# Side-chain replacements in a nanobody against a muconolactone isomerase domain protein

The target is a muconolactone isomerase domain-containing protein from Hymenobacter.

Target sequence: MTLRLPEYFDEGFMALIPAHRTFVNQLMEEGAVEVYAISADRSRGWITMNGASSEEVRAVVELLPLYRYFRQVEIDELFLFDSTASRFPRISLN

Starting nanobody, numbered sequentially along the chain: QVQLVETGGGLVQAGGSLRLSCAASGNISRFDVLGWYRQAPGKQRELVAAILPGDFTLYADSVQGRFTISRDNAKNAVYLQMNSLTPEDTAVYFCNAMKFGYRTSGRMLSYWGQGTQVTVSS

Here is the predicted structure of the unmutated complex.
């Protein structure tokens, strides 16, 4: 999924950030989301998701607390997804 | 498997209230999302309200301030209190429960009720 964010983040947007992060963290923990990325200027986002269909993925996307602020949302089924994180287990040094 | 059964639908005049109930055959506390959706004739099913992880409640803009989602884990039930109803709220209302089990089962599990009709007359 690709998306654009509003130019300005108002009080309503900021108030939803904690709930949005909680939901995204749960989705990542359960494996529904593999990658969550925001551009350095915070104008664009990319979310890589697992799902049985585009309808299933869209249903989950519409539950995101910040979804009402997303612009130009595009959901594409991937033919190929490959990353170093999925090939090489991350080692915690804590 | 979990079965979901909606009750509390019916005919109501505009400005009236209804309370929908969703009875689950199993433990609802195990789900990641509990929600209500609706489908009007000739339209796609749309989200009305949901309870997210951390008990955060989410509402469609069209129902914000008028509808309240809640749950009772002891009774395995989800509720939708609908106030200040308008004819545009006329739809079949569906209960939904989701579990994001991709790591354990390789898929999302999503359970739906049969729906209950809500009709709001002018």
């Amino acid at each position: 999924m690709t998306l654009r964010l509003p130019e300005y983040f108002d009080e309503g947007f900021m108030a939803l950030i904690p709930a949005h992060r909680t939901f995204v963290n749960q989705l990542m923990e359960e494996g529904a989301v593999e990658v969550y990325a925001i551009s350095a200027d915070r104008s664009r986002g990319w979310i890589t998701m697992n799902g049985a269909s585009s309808e299933e993925v869209r249903a989950v996307v519409e539950l995101l607390p910040l979804y009402r602020y997303f612009r130009q949302v595009e959901i594409d089924e991937l033919f190929l997804f490959d990353s170093t994180a999925s090939r090489f287990p991350r080692i915690s040094l804590n | 498997q979990v079965q979901l059964v909606e009750t509390g639908g019916g005919l109501v005049q505009a400005g009236g209230s209804l309370r929908l109930s969703c009875a689950a055959s199993g433990n609802i506390s195990r789900f990641d999302v509990l929600g209500w959706y609706r489908q009007a004739p000739g339209k796609q099913r749309e989200l009305v309200a949901a309870i997210l992880p951390g008990d955060f409640t989410l509402y469609a803009d069209s129902v914000q301030g008028r509808f309240t989602i809640s749950r009772d884990n002891a009774k395995n039930a989800v509720y939708l209190q609908m106030n200040s109803l308008t004819p545009e709220d006329t739809a079949v209302y569906f209960c939904n429960a989701m579990k994001f089990g991709y790591r354990t089962s390789g898929r999302m599990l999503s359970y739906w009720g049969q729906g209950t009709q809500v009709t709001v007359s002018s």

All structures and binding outcomes here are computed predictions, with no affinity measurements behind them.

1. The first candidate puts lysine in place of Gly101 and arginine in place of Tyr102 in the nanobody's CDR3 loop. Gly101 grazes target Glu30, while Tyr102 lies against target Gly31, Ala32 and Asn50 and hydrogen-bonds to Glu30, Asn50 and Glu56. Predicted binding is worse than that of the starting design. Both new residues merely brush Glu30, so added positive charge apparently cannot make up for the tyrosine's contacts.

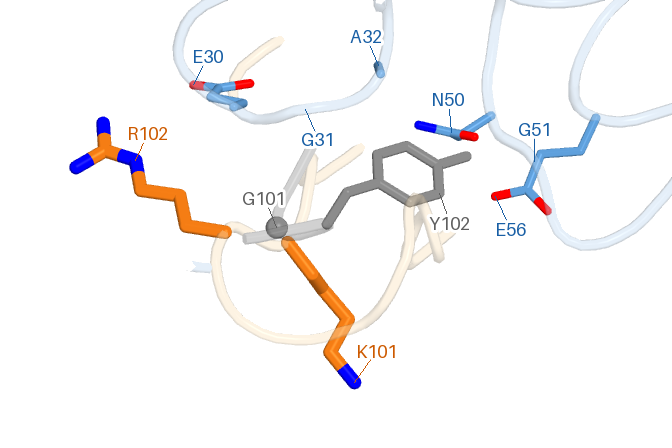
Arginine in place of Tyr102 and lysine in place of Gly101 near target Glu30, Asn50 and Glu56, with old side chains gray, new ones orange and target residues blue. These views use one predicted model apiece and draw its polar contacts as dashes; the text follows the consensus of the predictions, so the two can differ.

2. Histidine goes in place of Arg103, which hydrogen-bonds to the target backbone from Met28 to Glu30, and phenylalanine in place of Met108, which rests on target Glu56. The replacements are expected to weaken binding. Phe108 reaches further, adding target Ala32, Asn50 and Val60, but His103 makes no lasting contact and the nanobody's Tyr102 loses several. The new ring may crowd the tyrosine's site.

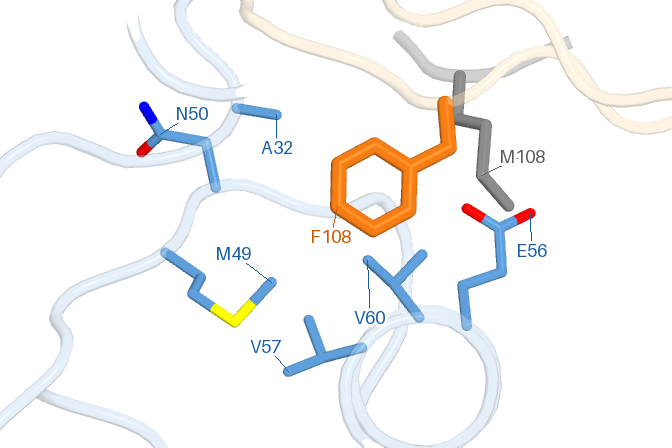
Phenylalanine in place of Met108, with target Ala32, Asn50, Glu56 and Val60.

3. Asparagine in place of Pro53, in CDR2, accompanies leucine in place of Phe100. The proline touches target Phe23 and Gln26, and the phenylalanine touches target Phe23, Leu27, Glu30 and Val60. This candidate is predicted to bind about as well as the starting design, which is retained. Asn53 only grazes Gln26, but Leu100 keeps Phe23 and Leu27, perhaps preserving the hydrophobic contact that matters.

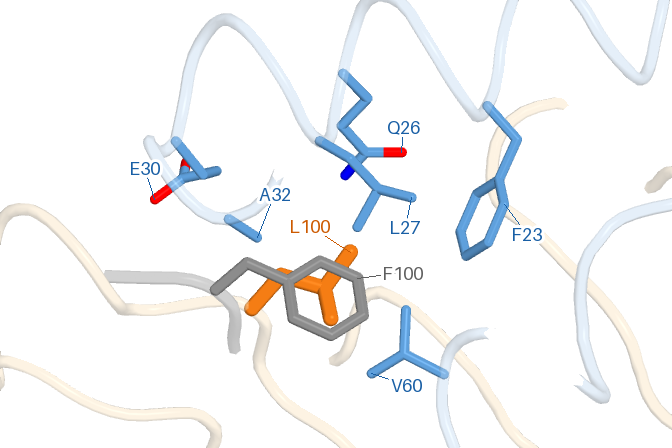
Leucine in place of Phe100, with target Phe23, Leu27, Glu30 and Val60.

4. Next come isoleucine in place of Val33, a CDR1 residue touching target Phe23 and Leu63, and valine in place of Pro53, beside target Phe23 and Gln26. The computed verdict is beneficial, and both replacements are carried forward. Ile33 keeps the same partners, Val53 adds target Thr22, and the nanobody's Arg107 meets target Ala52. Branched hydrophobic side chains probably fit the helix surface around Phe23 more closely, though neither is tested alone.

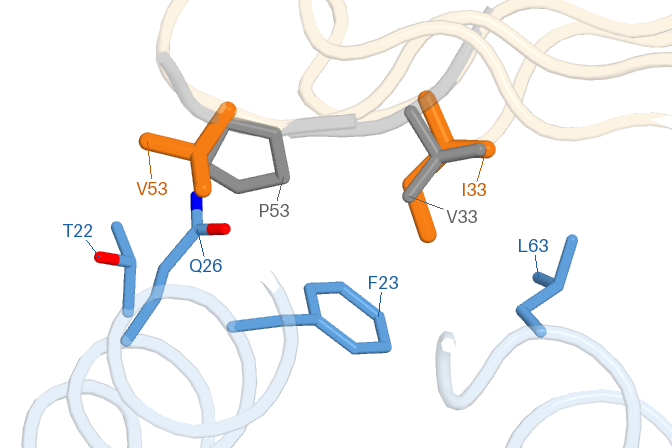
Valine in place of Pro53 and isoleucine in place of Val33, with target Thr22, Phe23, Gln26 and Leu63.

5. Glycine in place of Leu52 is paired with aspartate in place of Tyr102. The leucine contacts target Phe23, Leu63 and Pro65, and the tyrosine covers target Gly31, Ala32 and Asn50. Predicted binding strength falls sharply against the best design so far, candidate 4. Gly52 has no stable contact, Asp102 retains only Gly31, and the nanobody shifts position. Likely causes are the lost hydrophobic packing and a negative charge placed near target glutamates.

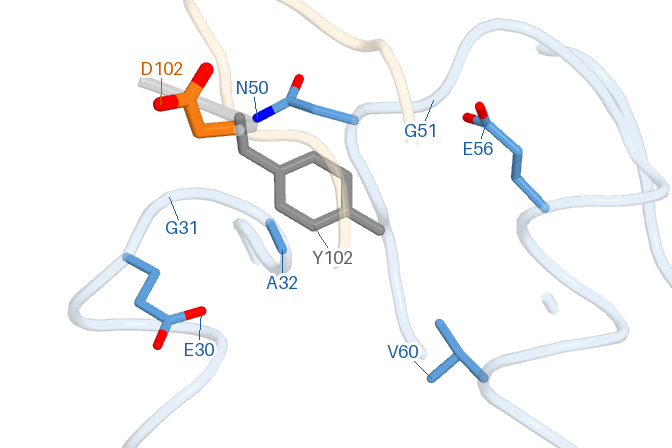
Aspartate in place of Tyr102, with target Glu30, Gly31, Ala32, Asn50 and Glu56.

6. This candidate has arginine in place of Thr57, which has no consistent target contact, and lysine in place of Arg103, which hydrogen-bonds to the backbone of target Glu29. Modelled binding is better than that of the best design so far, and both replacements are kept. Lys103 preserves the hydrogen bond and also lies against target Glu30, while Arg57 finds no steady partner. Lysine may suit this acidic helix end, but a longer-range effect of Arg57 is also possible.

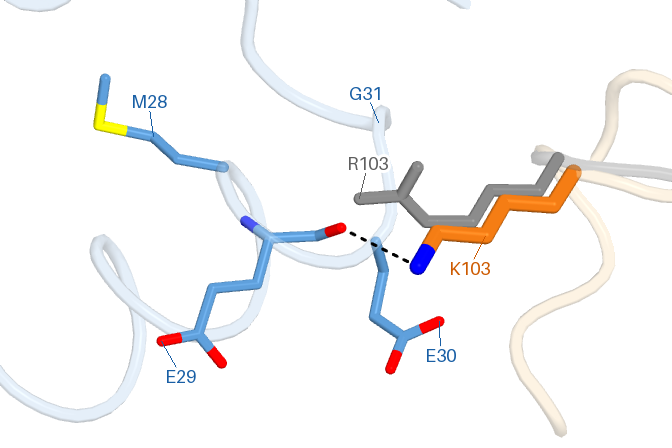
Lysine in place of Arg103, with target Met28, Glu29, Glu30 and Gly31.

7. Valine returns in place of Ile33 and arginine in place of Lys103, with lysine in place of Arg107. Ile33 touches target Phe23 and Leu63, Lys103 touches target Glu29 and Glu30, and Arg107 rests on target Ala52 and forms a salt bridge with Glu56. The combination is expected to weaken binding relative to candidate 6. Val33 keeps its partners and Arg103 gains a salt bridge to target Glu34, but Lys107 disengages. The loss cannot be assigned to any one replacement.

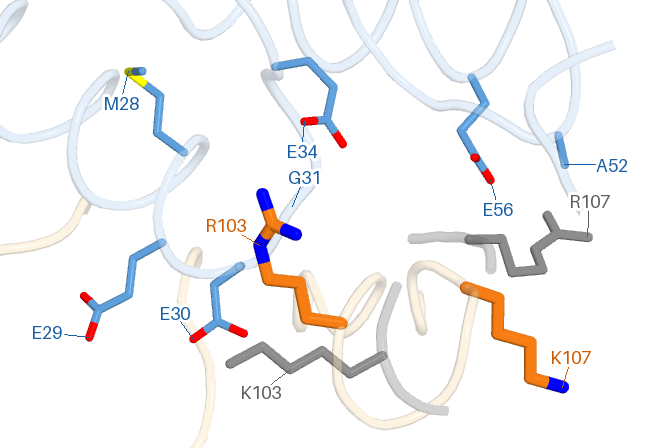
Arginine in place of Lys103 and lysine in place of Arg107, with target Glu30, Glu34, Ala52 and Glu56.

8. Glutamate goes in place of Asp32, which grazes target Gln26, and methionine in place of Arg107, the partner of target Ala52 and Glu56. This candidate is predicted to bind far worse. Glu32 sits near the like charge of target Glu30, and Met107 only brushes the arginine's former partners. Repulsion and the loss of a positive charge plausibly both count on this acidic surface.

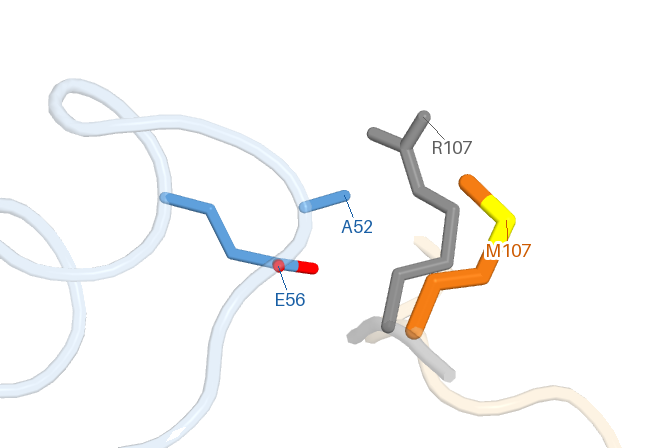
Methionine in place of Arg107, with target Ala52 and Glu56.

9. Lysine in place of Arg107 now accompanies leucine in place of Met108. Both old residues contact target Glu56, the arginine by a salt bridge and the methionine by packing and a backbone hydrogen bond. The predicted effect is inconsequential, and candidate 6 stands. Leu108 reproduces the methionine's contacts, while Lys107 just grazes target Ala52 and Glu56. A positive charge nearby may therefore matter more than the salt bridge itself.

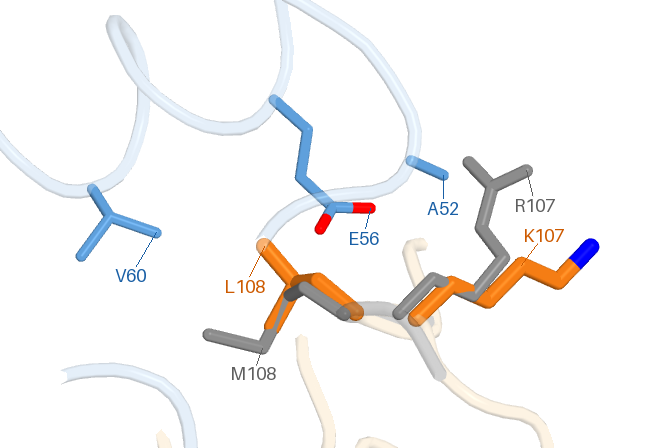
Leucine in place of Met108 and lysine in place of Arg107, with target Ala52, Glu56 and Val60.

10. The replacements are proline in place of Ile33, tryptophan in place of Phe56 and methionine in place of Arg107. The old residues contact, respectively, target Phe23 and Leu63; Leu16, Ala19 and Pro65; and Ala52 and Glu56. Computed binding strength shrinks greatly. Pro33 keeps its partners, but Trp56 trades Leu16 and Pro65 for target Pro18, and Met107 cannot form the salt bridge. The nanobody shifts and its Tyr102 loses its packing, possibly because of the bulkier ring or the constrained proline backbone.

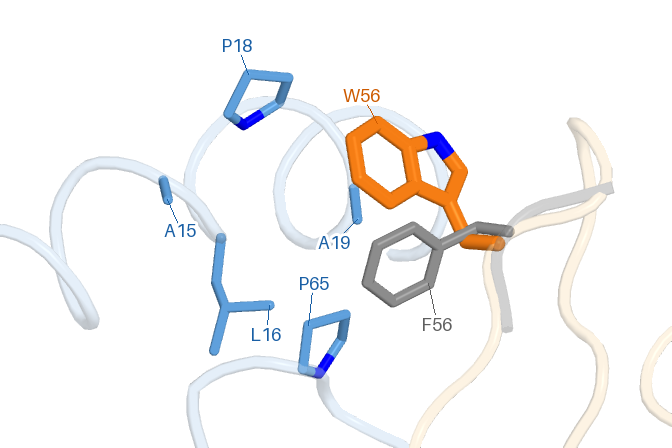
Tryptophan in place of Phe56, with target Leu16, Pro18, Ala19 and Pro65.

11. Leucine goes in place of Ile33, methionine in place of Leu52 and phenylalanine in place of Tyr59. Ile33 and Leu52 share target Phe23 and Leu63, Leu52 also reaches Pro65, and Tyr59 makes a backbone hydrogen bond with target Arg68. Predicted binding is far worse than that of the best design so far. Phe59 keeps that bond, but Leu33 retains only Leu63 and Met52 only Phe23. The patch seems to require a particular shape as well as hydrophobicity.

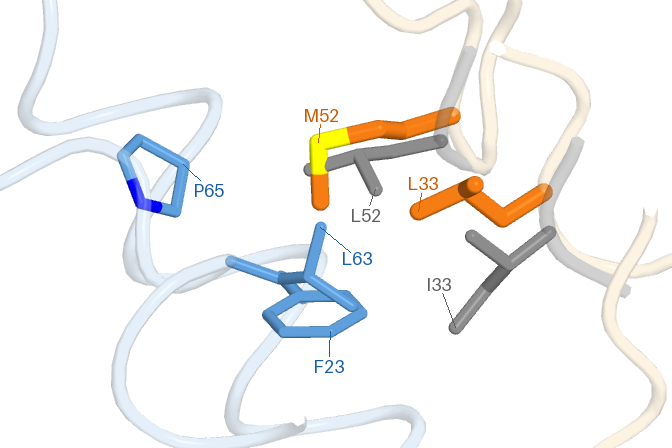
Methionine in place of Leu52 and leucine in place of Ile33, with target Phe23, Leu63 and Pro65.

12. CDR3 receives arginine in place of Met98, alanine in place of Gly101 and valine in place of Thr104. Only Met98 has a steady target contact, with Leu63. The replacements are expected to improve binding, and all three are carried forward. Arg98 grazes target Ala59 and Leu63, and the other two remain without partners. Elsewhere, the nanobody's Tyr102 gains packing on target Glu30 and its Met108 on target Val60. The new residues' own contacts do not explain the gain, which may come from loop shape or added charge.

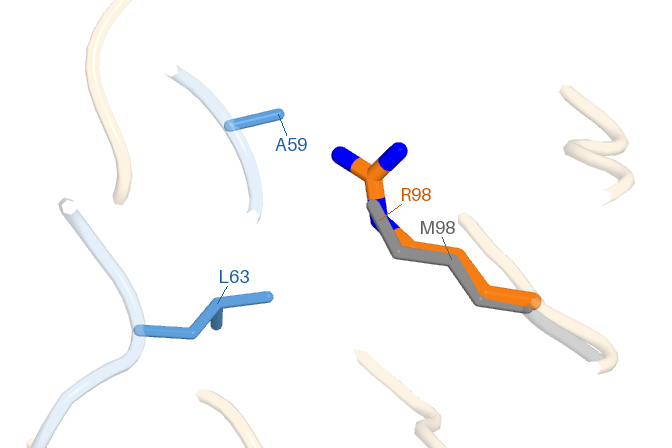
Arginine in place of Met98, with target Ala59 and Leu63.

13. Tryptophan in place of Phe100 comes with serine in place of Tyr102. The phenylalanine touches target Gln26, Leu27 and Glu30, and the tyrosine spans target Glu30, Gly31, Ala32 and Asn50. This candidate is predicted to bind worse than candidate 12. Trp100 adds Ala32, but Ser102 has no lasting contact and the nanobody's Lys103 lets go of target Glu29 and Glu30. The tyrosine probably helps seat this stretch of CDR3.

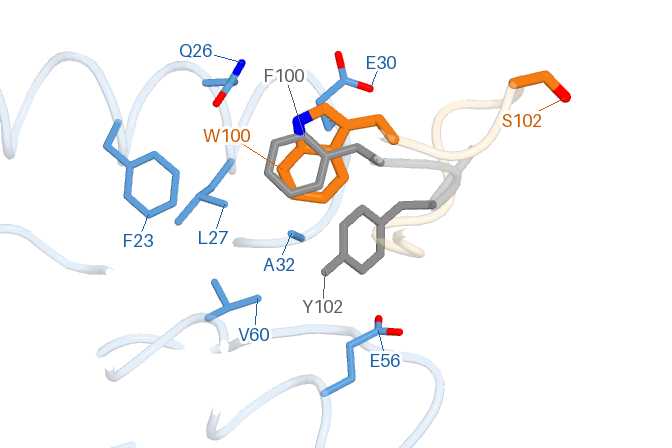
Tryptophan in place of Phe100 and serine in place of Tyr102, with target Gln26, Leu27, Glu30 and Ala32.

14. Arginine goes in place of Lys103, which contacts target Glu29 and Glu30, and proline in place of Arg107, which rests on target Ala52. The computed verdict is strongly detrimental. Arg103 only brushes Glu30, Pro107 only brushes target Ala52 and Glu56, and the nanobody's Tyr102 leaves target Asn50. Proline removes a positive charge and restricts the backbone, either of which could unsettle the loop.

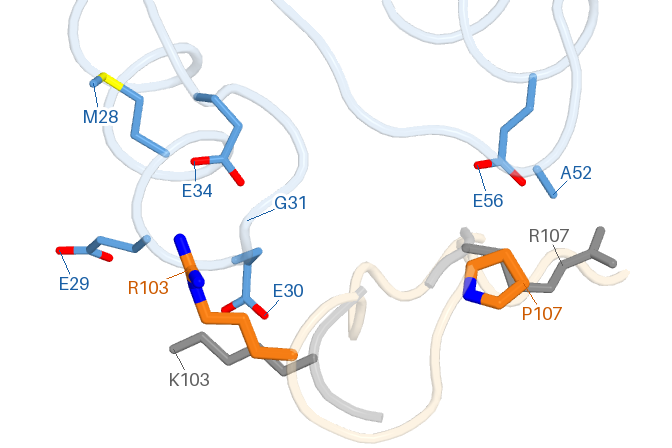
Arginine in place of Lys103 and proline in place of Arg107, with target Glu29, Glu30, Ala52 and Glu56.

15. This candidate has isoleucine in place of Phe56, methionine in place of Leu58 and arginine in place of Lys103. The old residues touch, respectively, target Leu16, Ala19 and Pro65; Leu63; and Glu29 and Glu30. Predicted binding strength declines. Arg103 keeps the lysine's contacts, but Ile56 touches only target Ala19 and Thr22, while Met58 leaves Leu63 for Leu16 and Pro65. The two aliphatic chains appear to be an incomplete substitute for the ring.

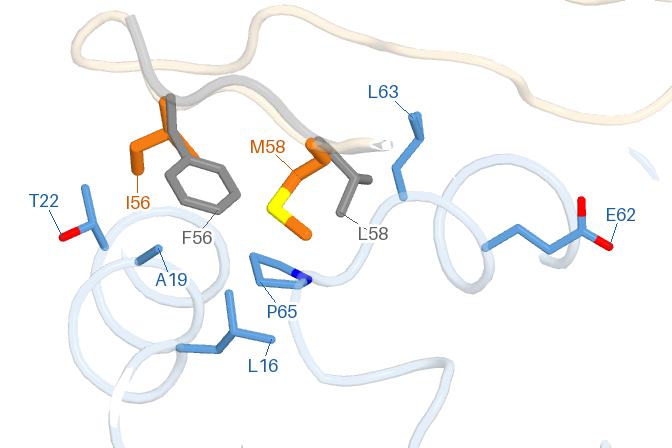
Isoleucine in place of Phe56 and methionine in place of Leu58, with target Leu16, Ala19, Thr22, Leu63 and Pro65.

16. Lysine in place of Leu52, which touches target Phe23 and Pro65, accompanies methionine in place of Phe56, which covers target Leu16, Ala19 and Pro65. Modelled binding is far worse than that of the best design so far. Lys52 keeps Phe23 and hydrogen-bonds to the backbone of target Leu63, but Met56 holds only Ala19, and the nanobody's Ile33 and Val53 both lose Phe23. One hydrogen bond probably cannot repay lost packing and a charge in a hydrophobic patch.

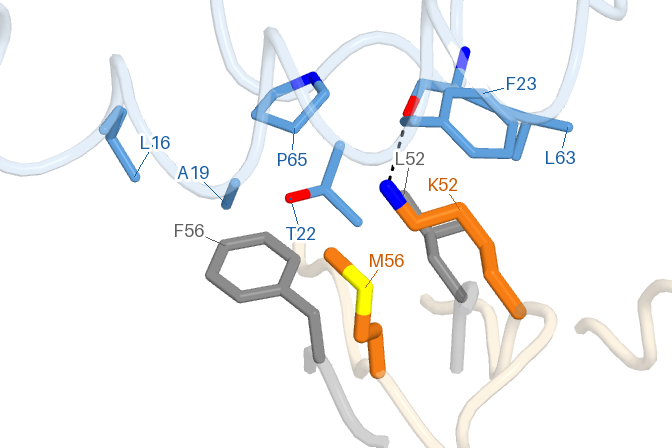
Lysine in place of Leu52 and methionine in place of Phe56, with target Leu16, Ala19, Phe23, Leu63 and Pro65.

Candidate 12 is the best design overall. It has a confidently modelled interface and is predicted to bind far better than the starting nanobody, from which it differs by Ile33, Val53, Arg57, Arg98, Ala101, Lys103 and Val104.

Final sequence: QVQLVETGGGLVQAGGSLRLSCAASGNISRFDILGWYRQAPGKQRELVAAILVGDFRLYADSVQGRFTISRDNAKNAVYLQMNSLTPEDTAVYFCNARKFAYKVSGRMLSYWGQGTQVTVSS

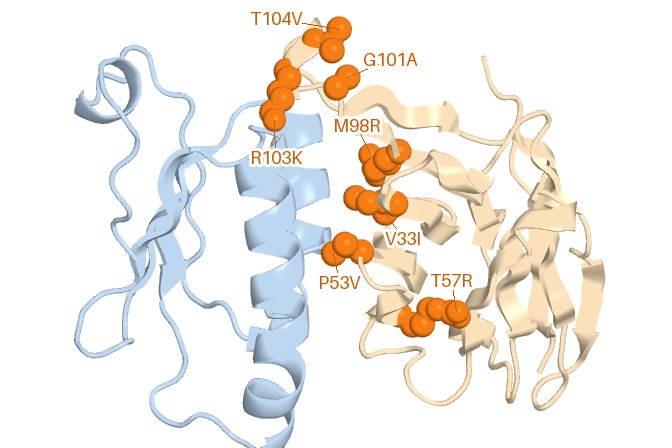
The whole final complex, with the target pale blue, the nanobody pale orange and side chains that differ from the start shown as orange spheres.

The predictions favor a close hydrophobic fit over target Leu16, Ala19, Phe23, Leu63 and Pro65, supplied by the nanobody's Ile33, Leu52, Val53 and Phe56, with Leu47 and Leu58 also on target Leu63. In CDR3 they favor phenylalanine or possibly leucine at 100 against target Leu27, tyrosine at 102 across target Glu30 to Ala32 and Asn50, and methionine or leucine at 108. The acidic target surface appears to suit lysine at 103, near Glu29 and Glu30, and a positive side chain at 107, near Glu56. The nanobody's Asp61 keeps a salt bridge with target Arg68, though its contribution is untested.

The predictions argue against replacing the nanobody's Leu52, Phe56 or Tyr102, removing the charge at 107, or bringing acidic side chains closer to target Glu30. Because every candidate combines replacements, these preferences are inferred from recurring patterns, and none isolates a single residue's effect.